User: How does a small helical binder grip a helical surface where greasy valines and methionines lie among charged side chains? It has to cover the nonpolar patches without stranding a charge away from water. The target is PhoU, a phosphate-specific transport system accessory protein from Bacillota.

Target sequence: MKMDESLAAFQALILQMYRKVKTMHELALDILRSGDKEKALQLIYMDDFVNHLEEEINDQAQTVLALLSPVATDLRKVIAGIKIASDLERIGDYAKNIADYVIKKGPAEPPFVGEQAEAIGRLFLAMLDAAMDAYQKEDVAQAYRIPQQDEQINDQFAELSGQIETAVMQGMQMEHVVPLVAMLRNFERAGDHTKNICEHLIYQVKGQHIDFG

Starting binder: DRKEAILKFLRLLFKFFRSASDDDDDDDDDFDRLIRFIRDEMPEFLSSDEIEKLIKAAQEAVREFKAQQ

Structure prediction before any mutation:
């Protein structure tokens, strides 16, 4: 088997994992508004598939290292791919955590929380799509620009936080706010790992270790 | 007053979950600060039942958050 064919197959698995993780997050946004516990359980099952894809990616990496002995850029593609798969698995875990919240607590309430979480989630998904497009094209310039999208996400969180404060002043029970804030944190965590994907792509292409923070 | 206590609780709560992702000793200090505020400052404005529910919710959410890391 040729190096180029093996690395292309390796990358195809990573892109498959990304598509599944994206689907999980789209479903997470739906269930936060609907409270559909059957769909939430479906999402948790999808996480098993994502975990198996990560295992397959790691196995493929081990096979490439053992049989083809990649060097320089080819070696960095394998190392970066392993790390990107790890970030995607974490991003999938965050969608599962949102589903777990719905199973335990029902839909996000009041309804404005689910609406604002959807807006935040769509910004995150656009960021993830851009990061994975840059990965597929080895577009380092795009990878450097993607962390700017995190600022929009942070601005939306600040707005949502203010709305929650107003809702508590108007009678929302504070003990319900605690798990809600914890659940919403999963969107910020997903954005952070998306920045890590961009760091790993820059390492893959340029051999540089970047920390976007 | 009651509004000021609620706002400070919310700021401490948001601060705790923001710092907890950094995975250092500061998140334990922020959690202790949150719990002490609930116990020491909020009883003037909340019933004993409300305080107990709030502490239980905070403890449960922190346990789940740490298990997810």
């Amino acid at each position: 088997m040729k190096m180029d064919e093996s690395l292309a197959a390796f990358q195809a698995l990573i892109l498959q994992m990304y598509r599944k993780v994206k689907t999980m997050h789209e479903l997470a946004l739906d269930i936060l508004r609907s409270g559909d516990k059957e769909k939430a359980l479906q999402l948790i099952y999808m996480d098993d598939f994502v975990n198996h894809l990560e295992e397959e990616i790691n196995d493929q990496a081990q096979t490439v290292l053992a049989l083809l002995s990649p060097v320089a850029t080819d070696l960095r593609k394998v190392i970066a791919g392993i790390k990107i798969a790890s970030d995607l698995e974490r991003i999938g875990d965050y969608a599962k955590n949102i589903a777990d919240y719905v199973i335990k607590k029902g839909p996000a309430e009041p309804p404005f929380v689910g609406e604002q979480a959807e807006a935040i989630g769509r910004l995150f998904l656009a960021m993830l799509d851009a990061a994975m497009d840059a990965y597929q094209k080895e577009d380092v310039a795009q990878a450097y620009r993607i962390p700017q999208q995190d600022e929009q996400i942070n601005d939306q969180f600040a707005e949502l936080s203010g709305q929650i404060e107003t809702a508590v002043m108007q009678g929302m029970q504070m003990e319900h706010v605690v798990p809600l804030v914890a659940m919403l944190r999963n969107f910020e965590r997903a954005g952070d790992h998306t920045k890590n994907i961009c760091e790993h792509l820059i390492y893959q292409v340029k051999g540089q270790h970047i920390d976007f923070g | 007053d009651r509004k000021e206590a609620i706002l400070k609780f919310l700021r401490l709560l948001f601060k705790f979950f923001r710092s907890a992702s950094d995975d250092d000793d500061d998140d334990d200090d922020d959690f202790d600060r949150l719990i002490r505020f609930i116990r020491d400052e909020m009883p003037e404005f909340l019933s004993s039942d409300e305080i107990e529910k709030l502490i239980k919710a905070a403890q449960e959410a922190v346990r789940e958050f740490k298990a997810q890391q």

Expert: Every structure and effect here is predicted, and none comes from measurement. The binder has 69 residues, so any higher residue number belongs to the target. Its first helix lies along target V168, M169, M174, V178 and V181, while its third runs past E175 toward K104 and N97. Each mutant is built on the running best, initially this design, and compared with it.

User: What do F17G and S21N do in the first helix?

Expert: Predicted binding is reduced. Binder F17 rests against target V181 and A182, whereas glycine offers only a backbone hydrogen bond to R189. N21 also loses the serine's hydrogen bond to R185. Either loss could matter, and neither substitution is kept.

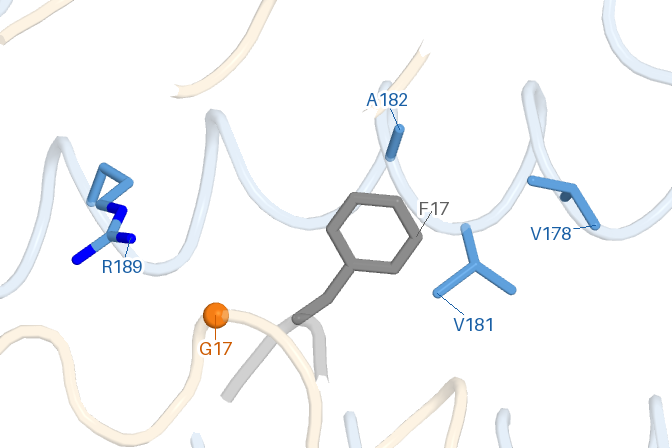
F17G near target V178, V181, A182 and R189, with the old side chain gray, the new one orange and target residues blue. These views use one predicted model apiece and draw its polar contacts as dashes; the discussion ignores those that don't recur across predictions.

User: How about F9H, L10V, S21K and K53M together?

Expert: They are expected to reduce affinity sharply, and no reliable bound structure emerges. The original residues touch target M174, E165, R185 and E175, respectively. Histidine is more polar than phenylalanine, and lysine could repel R185, but the four effects cannot be separated.

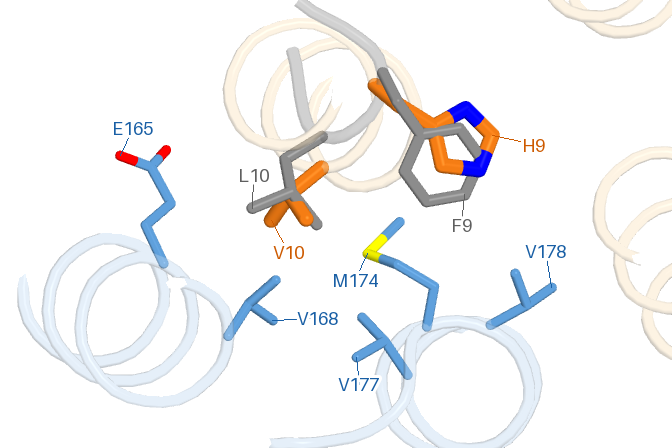
L10V and F9H with target E165, V168, M174, V177 and V178.

User: And A57V with E64K, in the third helix?

Expert: The pair is computed to be unfavorable. Binder V57 keeps the alanine's contact with target V178 but loses E175. K64 replaces a salt bridge to K104 with two neighboring positive charges, a plausible cost that new salt bridges elsewhere apparently do not offset.

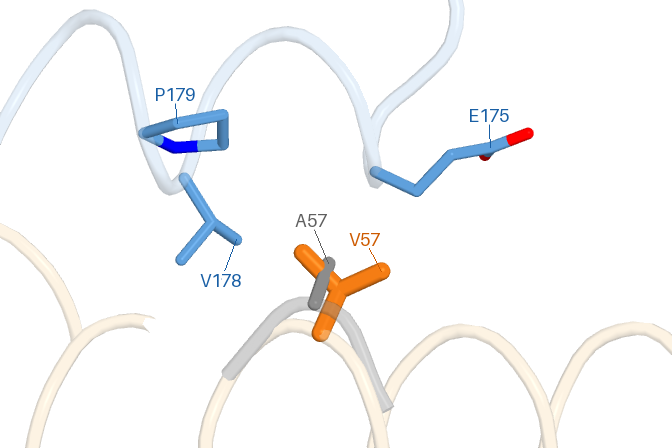
A57V beside target E175, V178 and P179.

User: What does I6V do alone?

Expert: Predicted binding is essentially unchanged. The shorter side chain still meets target V168 and M169, and trades M174 for E165. This position seems to tolerate losing one carbon, but without a gain the isoleucine stays.

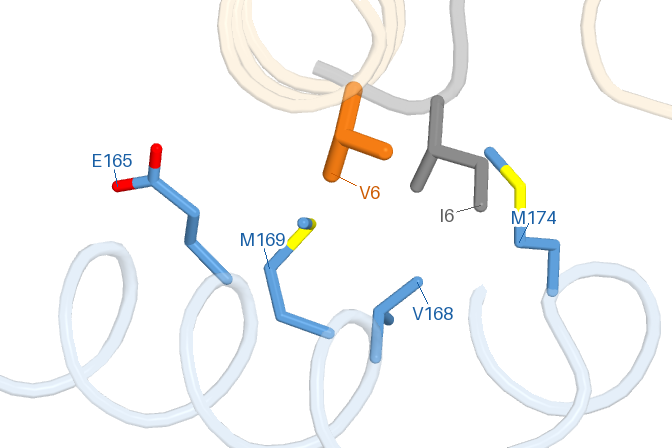
I6V among target E165, V168, M169 and M174.

User: What about F17L?

Expert: It is predicted to be harmless, though no improvement, so it is not carried forward. Leucine preserves the contacts with target V181 and A182, reaches R185 and makes a backbone hydrogen bond to it. An aromatic ring therefore appears unnecessary here.

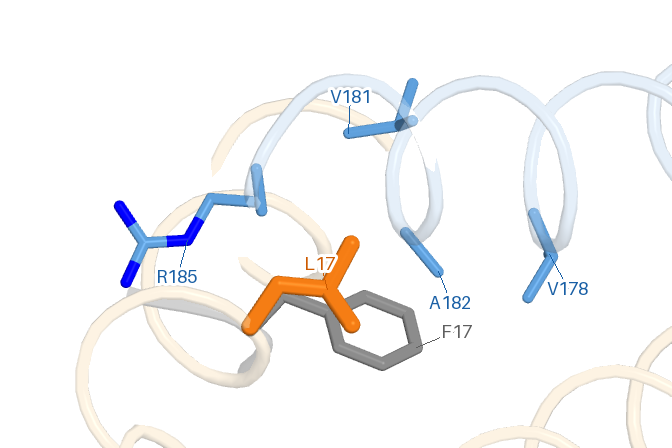
F17L with target V178, V181, A182 and R185.

User: How does the mutant with F9L and Q69M fare?

Expert: Predicted binding is greatly reduced. Binder L9 still touches target M174, but I6 and M42 no longer do, so a smaller residue may loosen the cluster around that methionine. At the binder's tip, M69 gives up the glutamine's glancing contacts with R90 and R189, and may share the blame.

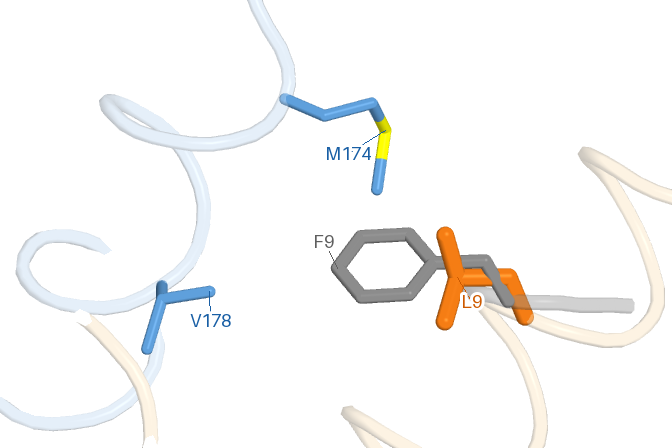
F9L near target M174 and V178.

User: What happens with R2M and F17V?

Expert: This pair is expected to enhance affinity substantially and becomes the running best. Binder R2 has no stable partner, while M2 settles against target M169. V17 retains V181 and A182 and adds R185, and binder D22 now forms salt bridges with R185 and R189. A smaller residue at 17 may let the aspartate approach, although neither substitution can be credited alone.

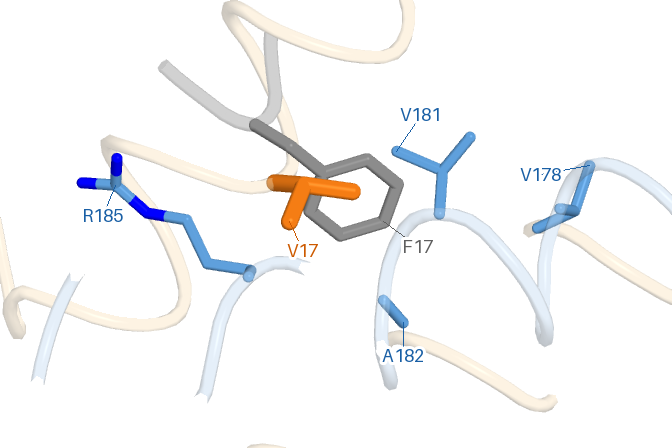
F17V beside target V178, V181, A182 and R185.

User: What do F9H and F14L do on that background?

Expert: They are predicted to be very harmful, leaving the binder without a convincing placement. Binder F9 normally covers target M174, and F14 lies against S161 and V181. Both mutants containing H9 fare badly, which suggests that a polar ring suits the methionine poorly, but both carry other changes.

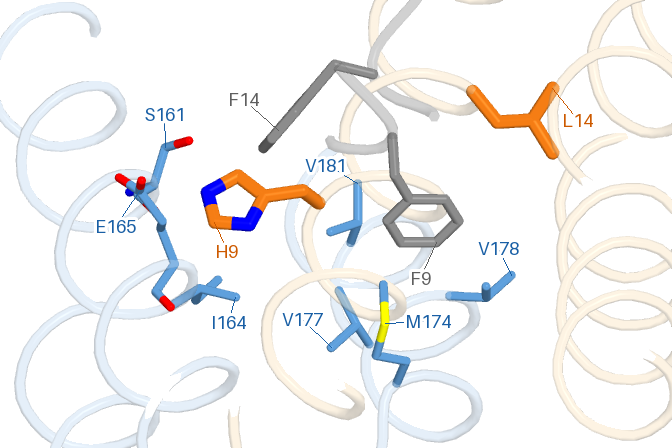
F14L and F9H, laid onto the earlier design's pose, with target S161, I164, M174 and V181.

User: And I6F, V17Y, D22W and E64Q?

Expert: The combination is computed to be strongly unfavorable, and its binding geometry is uncertain. Rings at binder 6 and 17 might crowd the surfaces around target V168 and V181. W22 and Q64 also remove the charges that pair with R185, R189 and K104.

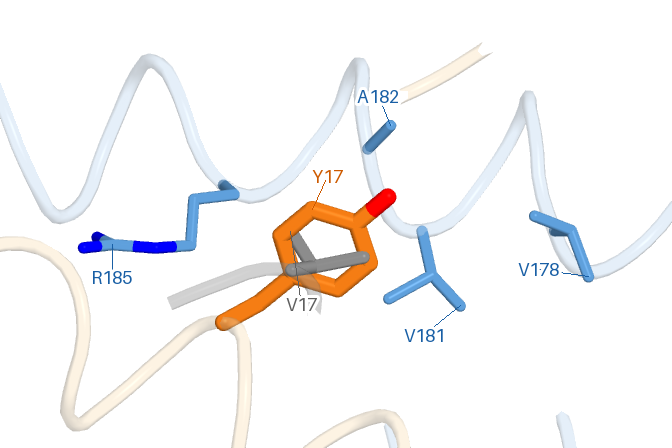
V17Y near target V178, V181, A182 and R185.

User: What about Q68I, near the end of the third helix?

Expert: This single substitution is expected to reduce affinity markedly. Binder Q68 lies against target N97, while isoleucine finds no lasting partner. The amide probably suits this polar edge better than a branched hydrocarbon does. Contacts also shift along the first helix, where D22 loses its salt bridge to R189.

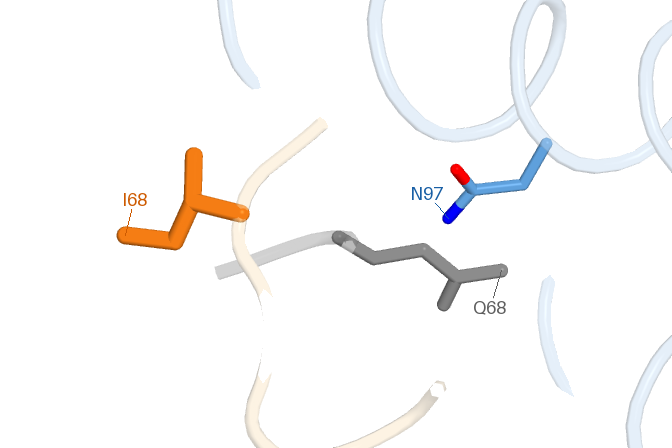
Q68I beside target N97.

User: And A58V, in the same helix?

Expert: Predicted binding is improved, making this the running best. Alanine only grazes target V178, whereas valine sits against it, presumably filling a small nonpolar gap. The gain comes even though binder V17 loses A182 and D22 now lies near the like-charged D192.

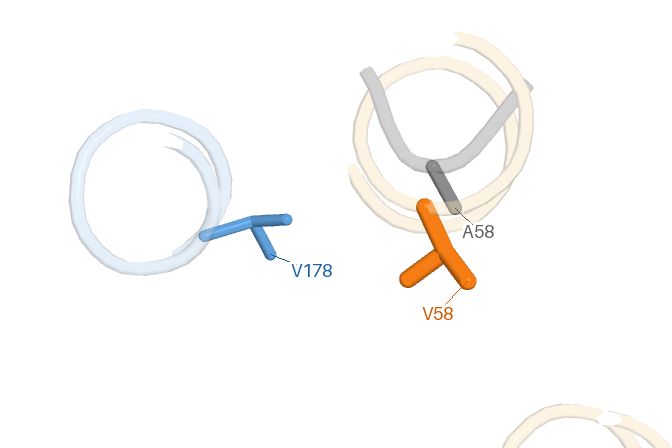
A58V next to target V178.

User: What comes of L10I, L13K, L46I and E64M?

Expert: A large drop in affinity is expected, with no trustworthy model of the complex. Binder L10 contacts target I164 and E165, loop residue L46 meets M174, and E64 by now only brushes K104. L13K is a natural suspect because it puts a charge where leucine meets V178 and V181, but this mutant does not isolate it.

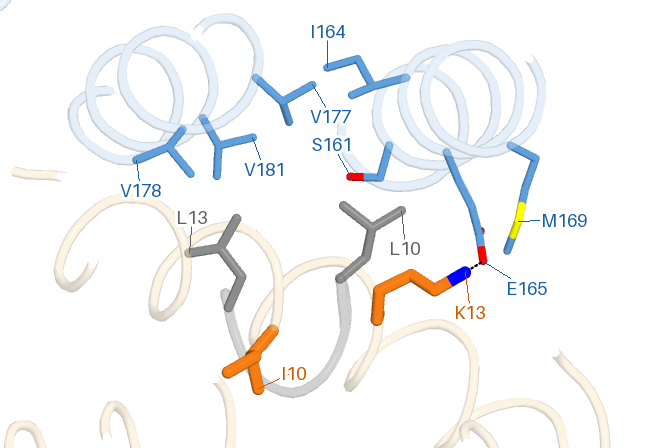
L10I and L13K with target I164, E165, V177, V178 and V181.

User: How do F14Y and V17G fare?

Expert: Together they are predicted to be very harmful. Binder Y14 hydrogen-bonds to target S161 and keeps V181, but loses F157. G17 gives up the valine's packing against V181 and R185, leaving a backbone hydrogen bond to the arginine, and S21 loses its own bond to R185. Glycine may leave a cavity and weaken the helix, which would also fit the earlier G17 mutant.

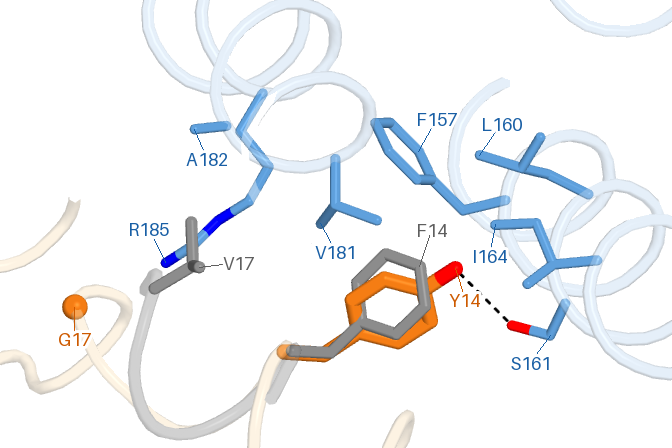
F14Y and V17G with target F157, S161, V181, A182 and R185.

User: What does L13Q do by itself?

Expert: It is computed to be highly unfavorable, and the binder no longer has a well-defined position on the target. Leucine lies against target V178 and V181, which offer a glutamine amide no side-chain hydrogen bonds. Since nothing else changes, this is good reason to infer that binder position 13 needs a nonpolar residue.

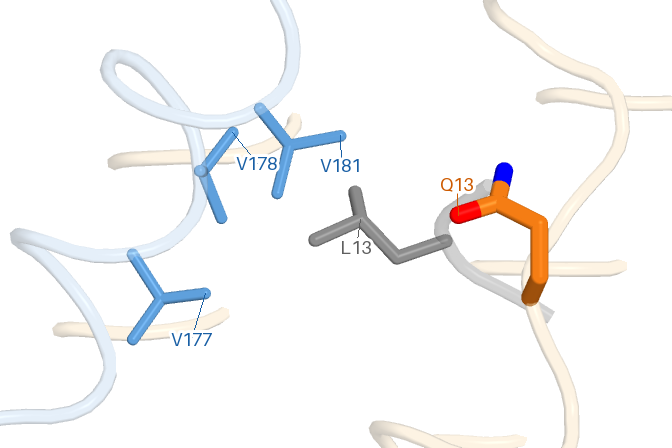
L13Q, laid onto the earlier design's pose, with target V177, V178 and V181.

User: What about V17R, L54K, E64Y and Q68T?

Expert: Predicted binding is much reduced, and no dependable complex is modelled. Binder R17 would bring a positive charge beside target R185, and K54 would put one against M174. T68 removes a glutamine that now hydrogen-bonds to N97, while Y64 replaces a residue only lightly touching K104. Any of these could contribute.

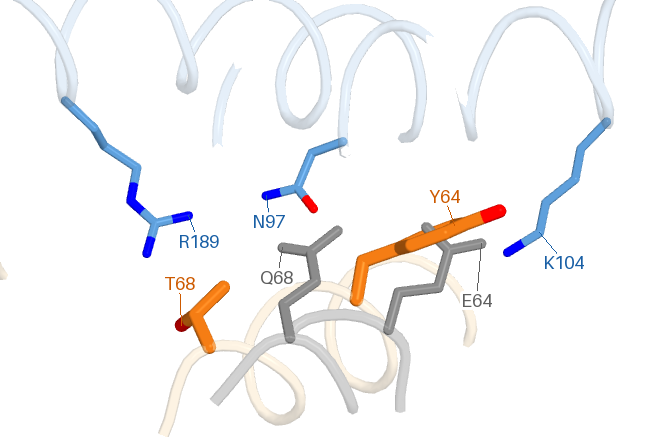
Q68T and E64Y, laid onto the earlier design's pose, with target N97, K104 and R189.

User: And L7K, F9W, F14K and S47T?

Expert: These are predicted to be helpful, and the mutant becomes the running best. Binder W9 keeps target M174 and extends to V177. K14 exchanges the phenylalanine's packing on F157, S161 and V181 for a hydrogen bond to S161. K7 lies against E165, as leucine does, with a complementary charge but no modelled salt bridge. Neither serine nor threonine at loop position 47 has a steady target contact. Wider nonpolar coverage by tryptophan may help, but the credit belongs to the set.

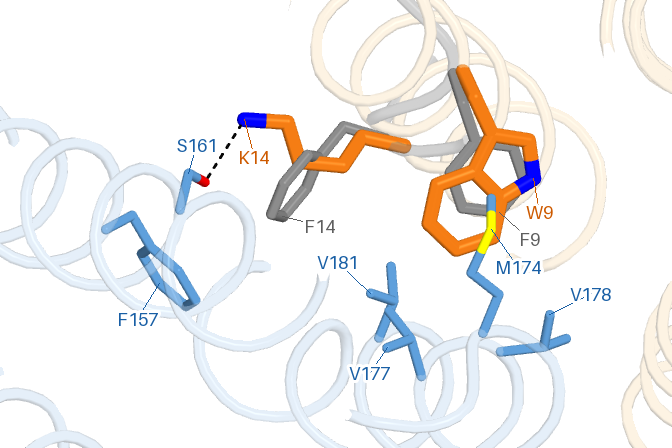
F9W and F14K with target F157, S161, M174, V177 and V181.

User: Which design is best overall?

Expert: That same mutant, which carries R2M, L7K, F9W, F14K, F17V, S47T and A58V. Its predicted binding is greatly improved over the start, and its interface is modelled with confidence.

Final binder: DMKEAIKKWLRLLKKFVRSASDDDDDDDDDFDRLIRFIRDEMPEFLTSDEIEKLIKAVQEAVREFKAQQ

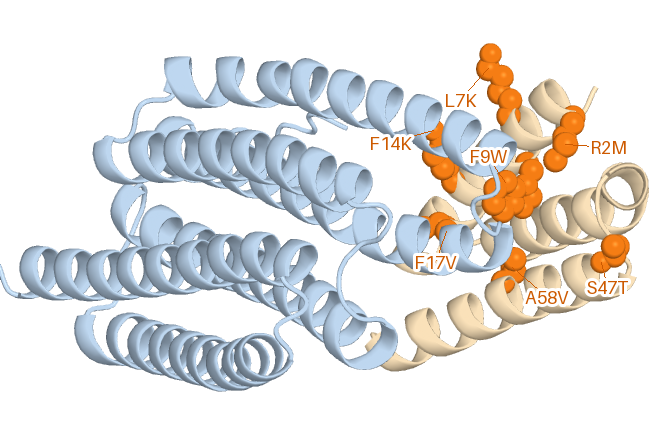
The final complex, with the target pale blue, the binder pale orange and side chains that differ from the start as orange spheres.

User: So what does this target want from a binder?

Expert: The predictions favor a nonpolar center, with binder L13 and V58 against target V178 and a compact hydrophobic residue at 17 against V181. They also favor covering the methionines: M2 and I6 at M169, and a large aromatic at 9, with M42, L46 and L54, around M174.

At the edges they favor polar partners: Q68 for target N97, S21 and D22 for R185 and R189, and E64 for K104. Lysines at 7 and 14 are accommodated beside E165 and S161.

They argue most directly against glutamine at 13 and isoleucine at 68, each assessed alone. Evidence from combined substitutions also cautions against glycine at 17, histidine or leucine at 9, charges in the nonpolar center, and positive side chains facing K104 or R185.